# Nanobody replacements against a gene transfer agent family protein

A phenylalanine on a helix lies at the centre of this site on a gene transfer agent family protein from Sphingomonadaceae, flanked by a glutamate and a methionine. The binder is a nanobody of 124 residues. None of the designs has been made or assayed, and all structures and binding effects are predictions.

Target sequence: MHTNPHQSRSAVLENVFVHDGYFRLALRIGELITLQEKTGVGPYVLANRIVHGEWRVTDITETVRLALIGGGMGEQQAYDLVTRAITPGNLMTYAGLAGEALFAAIMGVDDEQPEAIDGEGDEDPFPQTPVD

Starting nanobody: QVQLQESGGGLVQAGGSLRLSCAASGRTSSTPIMGWFRQAPGKEREFVAAVLARYGVTYYADSVKGRFTISRDNAKNTVFLQMNSLKPEDTAVYYCAGSERLGLLDLIENADYWGKGTQVTVSS

This is the structural model for those sequences.
Amino acid sequence: MHTNPHQSRSAVLENVFVHDGYFRLALRIGELITLQEKTGVGPYVLANRIVHGEWRVTDITETVRLALIGGGMGEQQAYDLVTRAITPGNLMTYAGLAGEALFAAIMGVDDEQPEAIDGEGDEDPFPQTPVD
Amino acid sequence: QVQLQESGGGLVQAGGSLRLSCAASGRTSSTPIMGWFRQAPGKEREFVAAVLARYGVTYYADSVKGRFTISRDNAKNTVFLQMNSLKPEDTAVYYCAGSERLGLLDLIENADYWGKGTQVTVSS
Repeated sequence: MHTNPHQSRSAVLENVFVHDGYFRLALRIGELITLQEKTGVGPYVLANRIVHGEWRVTDITETVRLALIGGGMGEQQAYDLVTRAITPGNLMTYAGLAGEALFAAIMGVDDEQPEAIDGEGDEDPFPQTPVD
Repeated sequence: QVQLQESGGGLVQAGGSLRLSCAASGRTSSTPIMGWFRQAPGKEREFVAAVLARYGVTYYADSVKGRFTISRDNAKNTVFLQMNSLKPEDTAVYYCAGSERLGLLDLIENADYWGKGTQVTVSS
């Protein structure tokens, strides 16, 4: 099985707000395999479990953590960020973000990225300029 | 700041077909999931169908599965509900809705944007 180099950028969410900064999120094949091991299900089952609100907390925290790693963040930094960012009271917001990362990896996205995807409520007083 | 406007409702005989449209304007990137609900007089509003805007994945209530098809035209920011094999019990006001978070429960329980509704009447 080879990677899909012509579509690899379409599986990347750019400019994603997580807690206090903007990051890349991507679930590469390696992260998807690790996520299968940690959650016990394949990525499409996991994505639909999340959309249906049947998620476990670890479904959310592991998806976001691994997506940060796949986007280029170091493992310890991703762990530290997720630990600070995903807390009781905001799980539904990060469930949505986890779903976005999974569906982007499974289905791909257009080459043009949307506006910043917000991982927490309304923290942005100055909307970002769309990426051209 | 998304505005939703439905169209395409009307009167149709049982067994017939009808297509509803929902045009979205404003910050349409703010609605990763959109869908349709319906409410018959004296009844609670119920979920009909949803689509994940960027990915095209669809979900349906059991009562409409196989008869209704939700779809999306990304170029026009429009969501459609194709309703086939209509029954009198499909008679209702149909509402378009959207949620700012990706999740079916977010749409069903806590939709952020609603249209004004369009009447569908199915006569026997």

Numbering is sequential along each chain and follows no antibody scheme. In the starting model, binder Leu52, Tyr55 and Val57 in CDR2 and Leu102 in CDR3 surround that phenylalanine, target Phe103. Binder Tyr59 and Leu104 reach a second helical patch around target Val51.

Trial 1. The CDR2 replacements Y55R and Y59T give a large predicted loss against the starting design. Binder Tyr55 hydrogen-bonds to target Glu100 and rests on Phe103 and Met107, while binder Tyr59 hydrogen-bonds to target Asn48 and covers Val51 and His52. The variant cannot be placed reliably, plausibly because both rings are gone.

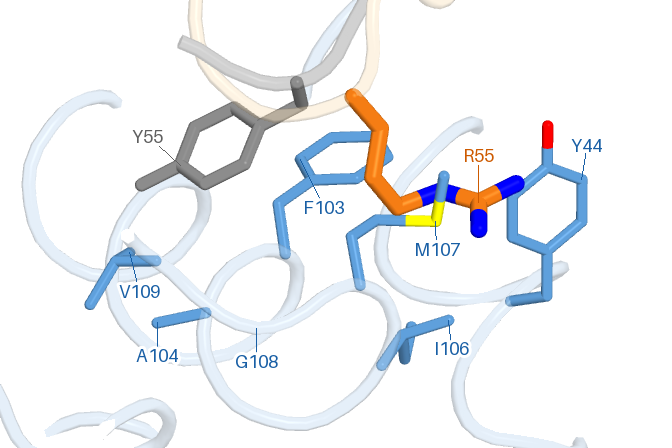
Y55R is overlaid on the earlier pose near target Phe103 and Met107, with the old side chain gray, the new one orange and target residues blue. Each close-up shows one of several predicted models, with close polar atoms joined by dashes; the text counts only contacts that most of the models share.

Trial 2. With L104I and D106E in CDR3, the variant scores about level with the start. Binder Ile104 keeps the backbone hydrogen bond to target Val51 and adds contact with His52, and the longer binder Glu106 reaches target Met92. The pose shifts, trading other contacts for no clear benefit, and neither replacement is kept.

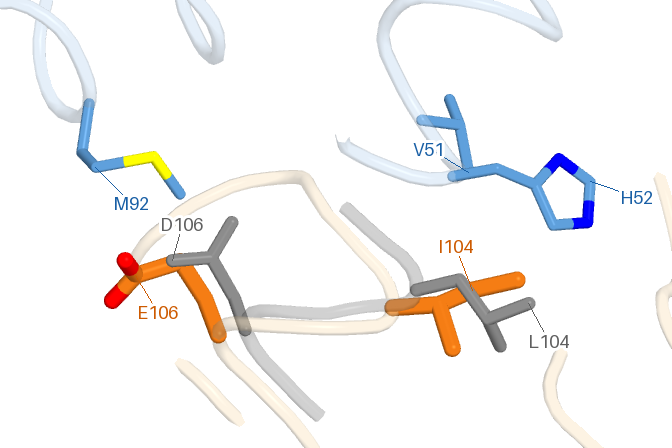
L104I and D106E are shown with target Val51, His52 and Met92.

Trial 3. P32K in CDR1 is predicted to stabilize the complex. The proline only grazes target Glu100, whereas the long, positively charged lysine forms a salt bridge with it in an adjusted pose. This pairing probably explains the gain, and the variant becomes the best design so far.

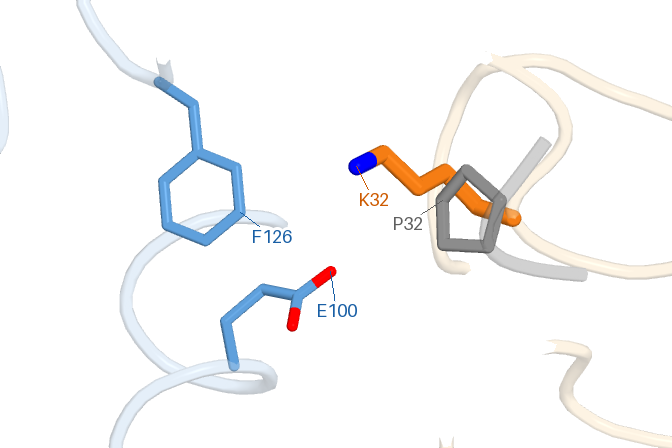
P32K is shown with target Glu100 and Phe126.

Trial 4. A variant with L52R and V57A in CDR2 is expected to be a much weaker binder. Both original side chains lie against target Phe103, and without them no dependable pose emerges. Placing a charge in this nonpolar cluster and trimming its edge could each be costly.

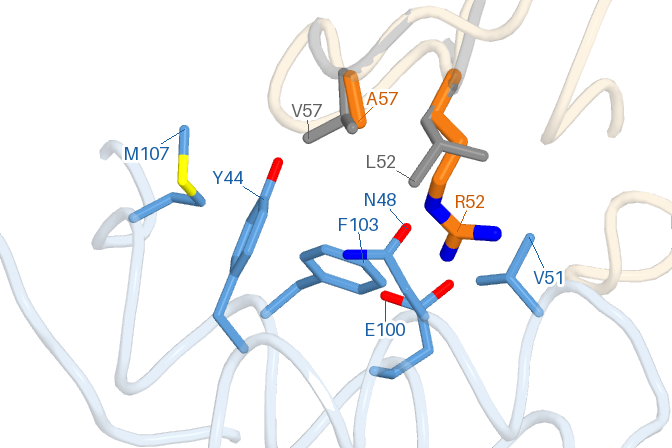
L52R and V57A are overlaid on the earlier pose near target Val51, Phe103 and Met107.

Trial 5. R27Y and K32D in CDR1 score far below the best design so far. Binder Arg27 has no steady contact, but Lys32 pairs with target Glu100, which an aspartate would tend to repel. Charge reversal is the likelier cause, although it is not isolated and the variant's pose is uncertain.

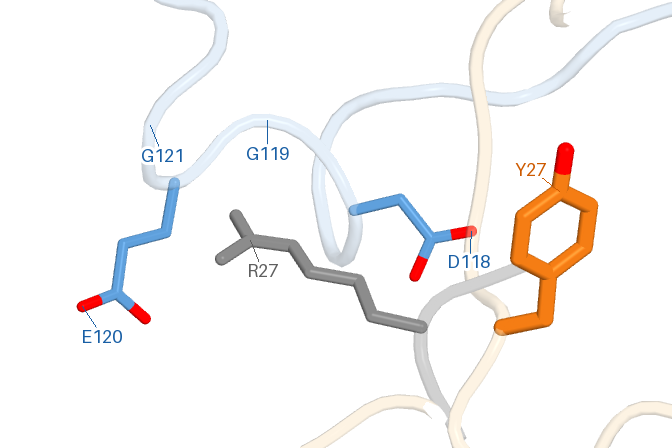
R27Y is overlaid on the earlier pose near target Asp118 and Glu120.

Trial 6. Y55E and Y59L are predicted to destabilize the complex severely. They remove the tyrosines that hydrogen-bond to target Glu100 and Asn48, and the model finds no convincing arrangement. Glutamate probably suits the nonpolar surface beside target Glu100 poorly, and a leucine side chain cannot form a hydrogen bond.

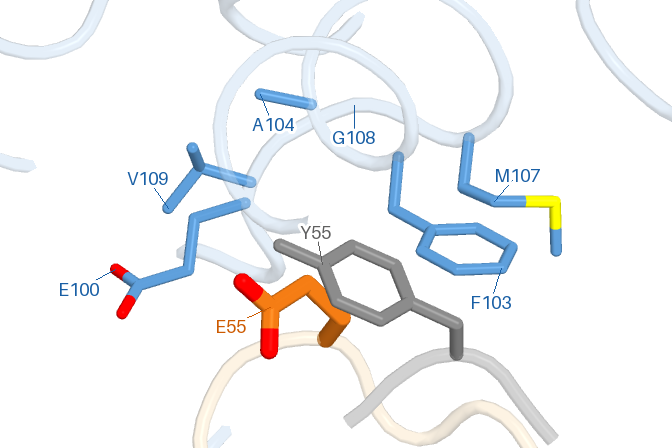
Y55E is shown with target Glu100, Phe103 and Met107.

Trial 7. A53W in CDR2 leaves predicted binding essentially unchanged. The pose moves, but neither alanine nor tryptophan makes steady contact with the target, suggesting that the position has room for bulk. The replacement is not adopted here.

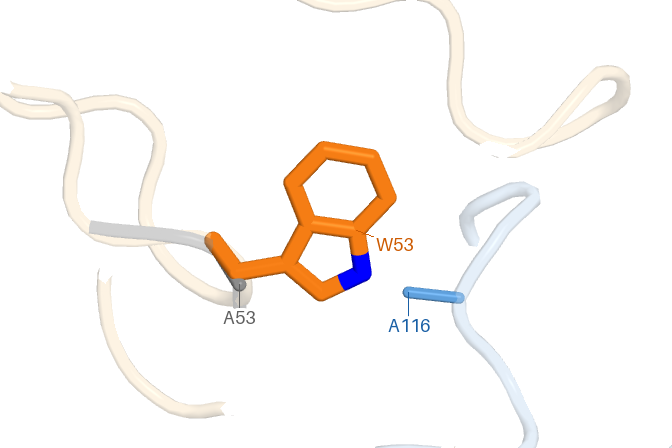
A53W is shown near target Ala116, with the old binder laid onto the new pose.

Trial 8. R101V and L102F in CDR3 bring a predicted gain. Binder Val101 gives up the arginine's marginal contact with target Met92 and Thr93. Binder Phe102 keeps the leucine's contacts with target Gly99, Glu100 and Phe103 and extends to Val51 and Gly96. The glycines plausibly leave a flat helix surface suited to a ring, though neither replacement can be credited alone. Both are carried forward.

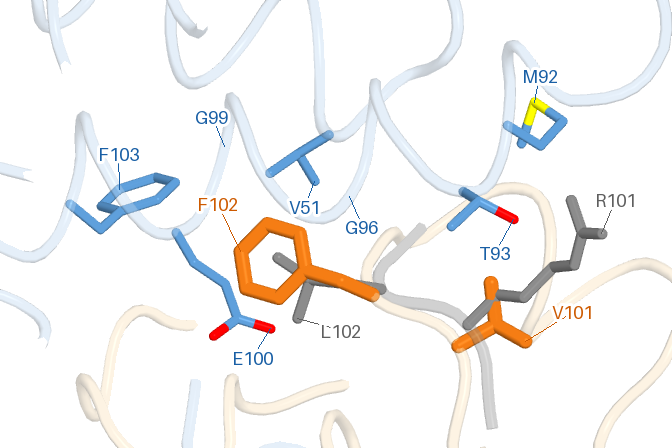
R101V and L102F are shown with target Thr93, Gly96, Gly99 and Phe103.

Trial 9. L105G in CDR3 scores about the same as the best design so far. The leucine only brushes target Val51, His52 and Gly53, and glycine retains a faint contact with Val51. The side chain appears to contribute little, and the leucine stays for now.

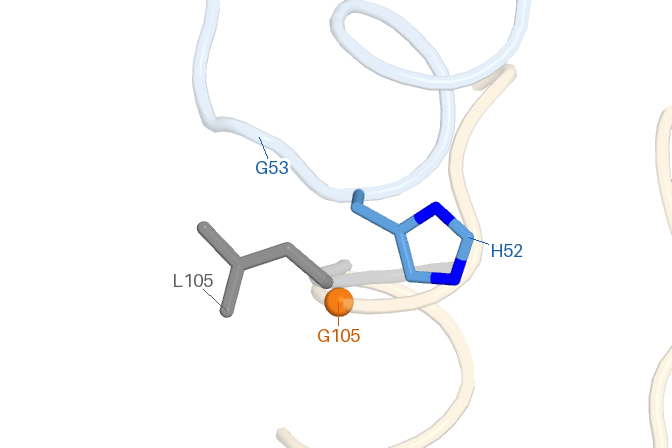
L105G is shown with target His52 and Gly53.

Trial 10. Y55K in CDR2 with E100I in CDR3 produces a large predicted loss. The binder's own Glu100 has no steady target contact, whereas Tyr55 hydrogen-bonds to the backbone of target Glu100 and lies against Phe103, Ala104 and Met107. No reliable pose remains. Losing the tyrosine is the more obvious explanation, but an effect on CDR3 is also possible.

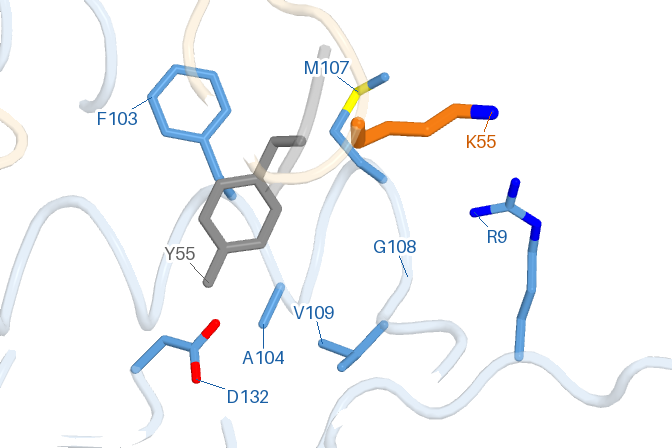
Y55K is overlaid on the earlier pose near target Phe103, Ala104 and Met107.

Trial 11. The variant carrying R27L and Y55V is expected to be a far weaker binder. Binder position 27 makes no lasting contact in either form. In a shifted pose, binder Val55 touches target Phe103, Met107 and Val109 but lacks the tyrosine's contacts with Glu100 and Ala104. This suggests that a small nonpolar side chain is insufficient there.

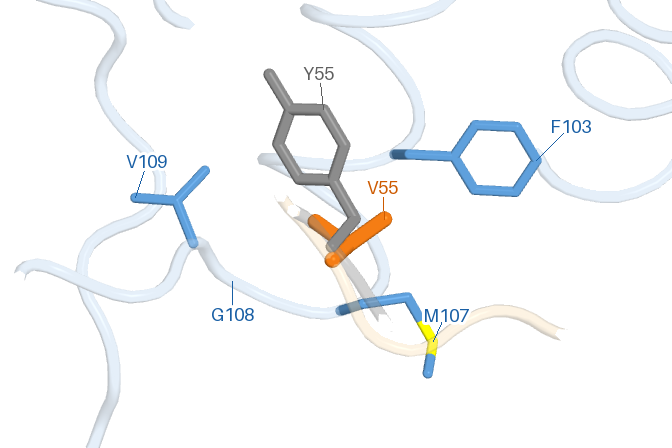
Y55V is shown with target Phe103, Met107 and Val109, with the old binder laid onto the new pose.

Trial 12. L107F in CDR3 scores above the best design so far and is kept. Neither side chain touches the target steadily. As the pose shifts, binder Leu104 gains target His52, binder Tyr55 loses its bond to the target Glu100 backbone, and binder Phe102 loses target Val51. These contacts do not explain the gain.

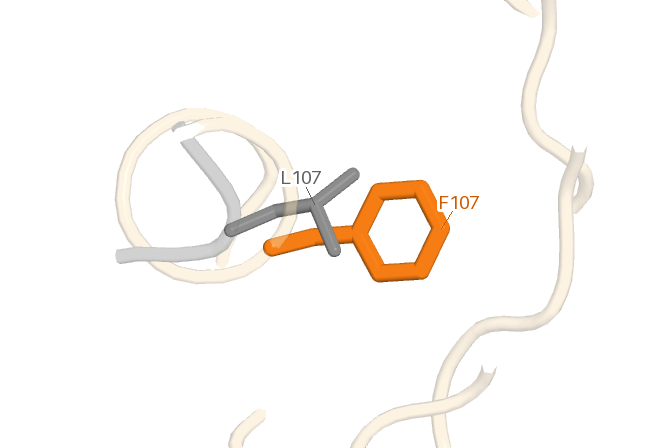
L107F is shown with no target residue close enough to draw.

Trial 13. G56D in CDR2 and L105I in CDR3 are predicted to destabilize the complex greatly. Binder position 56 loses a slight contact with target Asp110, while binder Ile105 settles against target His52 in a changed pose. Repulsion between the aspartates or loss of glycine's backbone freedom may be responsible, but the isoleucine cannot be excluded.

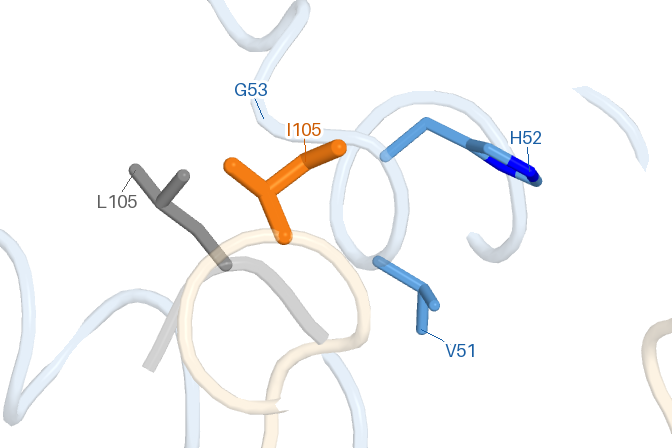
L105I is shown with target Val51, His52 and Gly53.

Trial 14. R54K in CDR2 gives a predicted loss. Binder Arg54 at this stage shares a backbone hydrogen bond with target Asp110 and leans on Pro114. Lysine only skims target Glu100, Gly108 and Val109, and binder Tyr55 loses its packing against target Glu100. Since charge is conserved, arginine's reach and shape probably matter.

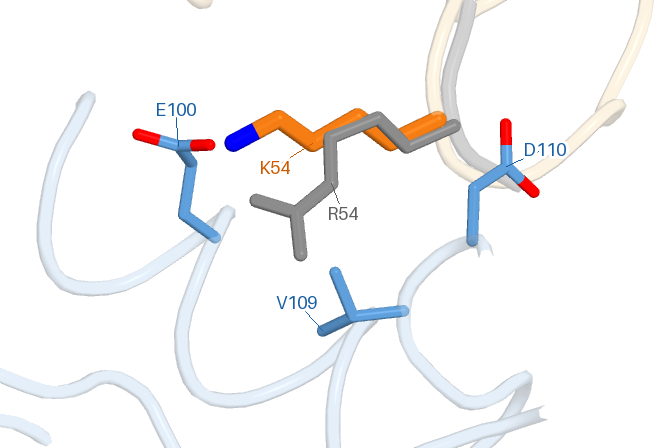
R54K is shown with target Glu100, Val109 and Asp110, with the old binder laid onto the new pose.

Trial 15. With A53W and L105G together, the nanobody is expected to be a stronger binder, and both are kept. Binder Trp53 merely grazes target Gln113, as binder Gly105 does target Val51. The pose shifts, however: binder Leu52 reaches target Val51, binder Tyr55 regains its bond to the target Glu100 backbone, and framework Arg72 forms a salt bridge with target Asp110. Each replacement is neutral alone in an earlier design, so the gain may depend on their pairing or on replacements adopted since.

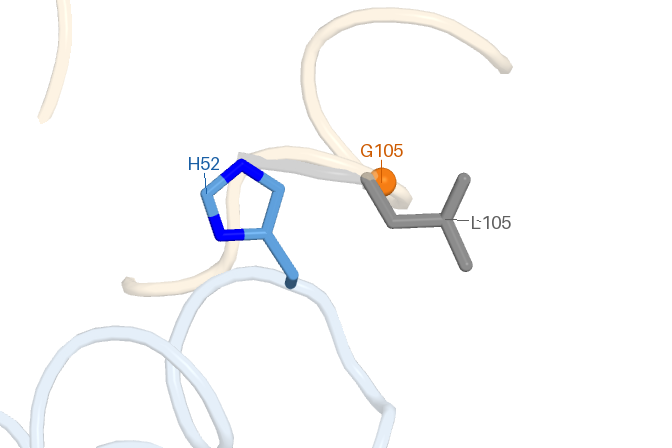
L105G is shown with target His52.

Trial 16. F102P scores far below the best design so far. Binder Phe102 spans target Val51, Gly96, Gly99, Glu100 and Phe103, whereas the proline variant has no trustworthy placement. Proline removes the aromatic surface and restricts the backbone, and either effect could disrupt CDR3's fit.

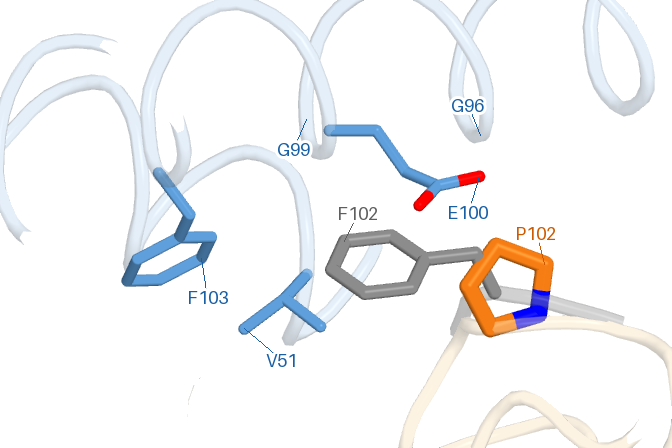
F102P is overlaid on the earlier pose near target Gly96, Gly99 and Phe103.

Trial 17. Y55K alone causes a large predicted loss. The tyrosine hydrogen-bonds to both the side chain and backbone of target Glu100 and covers Phe103, Ala104 and Met107. The lysine variant finds no settled pose, so a complementary charge apparently cannot substitute for the ring and hydroxyl.

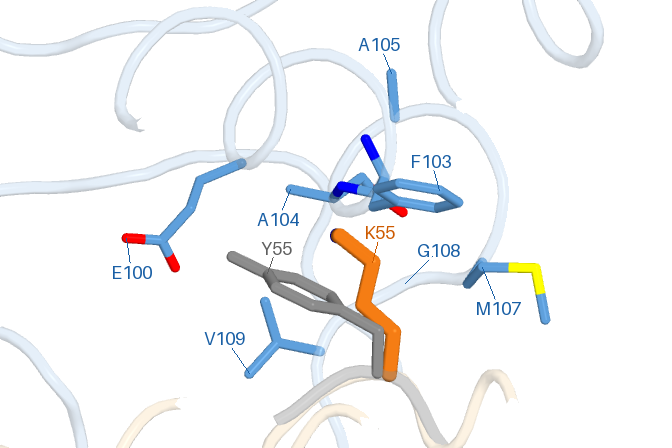
Y55K is overlaid on the earlier pose near target Glu100, Phe103 and Met107.

The best design overall comes from trial 15 and carries P32K, A53W, R101V, L102F, L105G and L107F. It is expected to be a much stronger binder than the start, and its interface is modelled with confidence.

Final nanobody: QVQLQESGGGLVQAGGSLRLSCAASGRTSSTKIMGWFRQAPGKEREFVAAVLWRYGVTYYADSVKGRFTISRDNAKNTVFLQMNSLKPEDTAVYYCAGSEVFGLGDFIENADYWGKGTQVTVSS

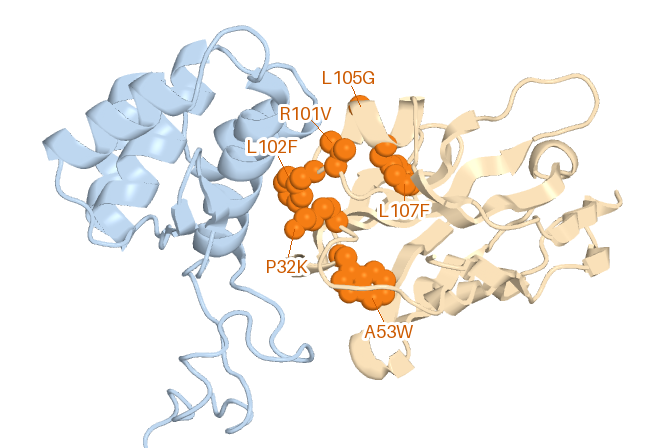
The final complex is shown with the target pale blue, the binder pale orange and the side chains that differ from the start as orange spheres.

The predictions favor an aromatic and nonpolar cluster around target Phe103. On the binder this means tyrosine at 55, phenylalanine at 102 over the target's helical glycines, and aliphatic side chains at 52 and 57. At the second patch, binder Tyr59 hydrogen-bonds to target Asn48, and binder Leu104 pairs its backbone with target Val51. The acidic surroundings suit basic and polar partners: binder Lys32 for target Glu100, and binder Arg54, Arg72 and Asn74 for the target loop around Asp110. Binder Phe107 and the combination of Trp53 with Gly105 are also favored, apparently for indirect reasons.

The predictions disfavor lysine at binder positions 54 and 55 and proline at 102, and every variant lacking Tyr55 scores far lower. Paired replacements argue, less certainly, against charging or shrinking the nonpolar cluster, removing Tyr59, or placing acidic side chains at binder positions 32 and 56, near the target's own carboxylates.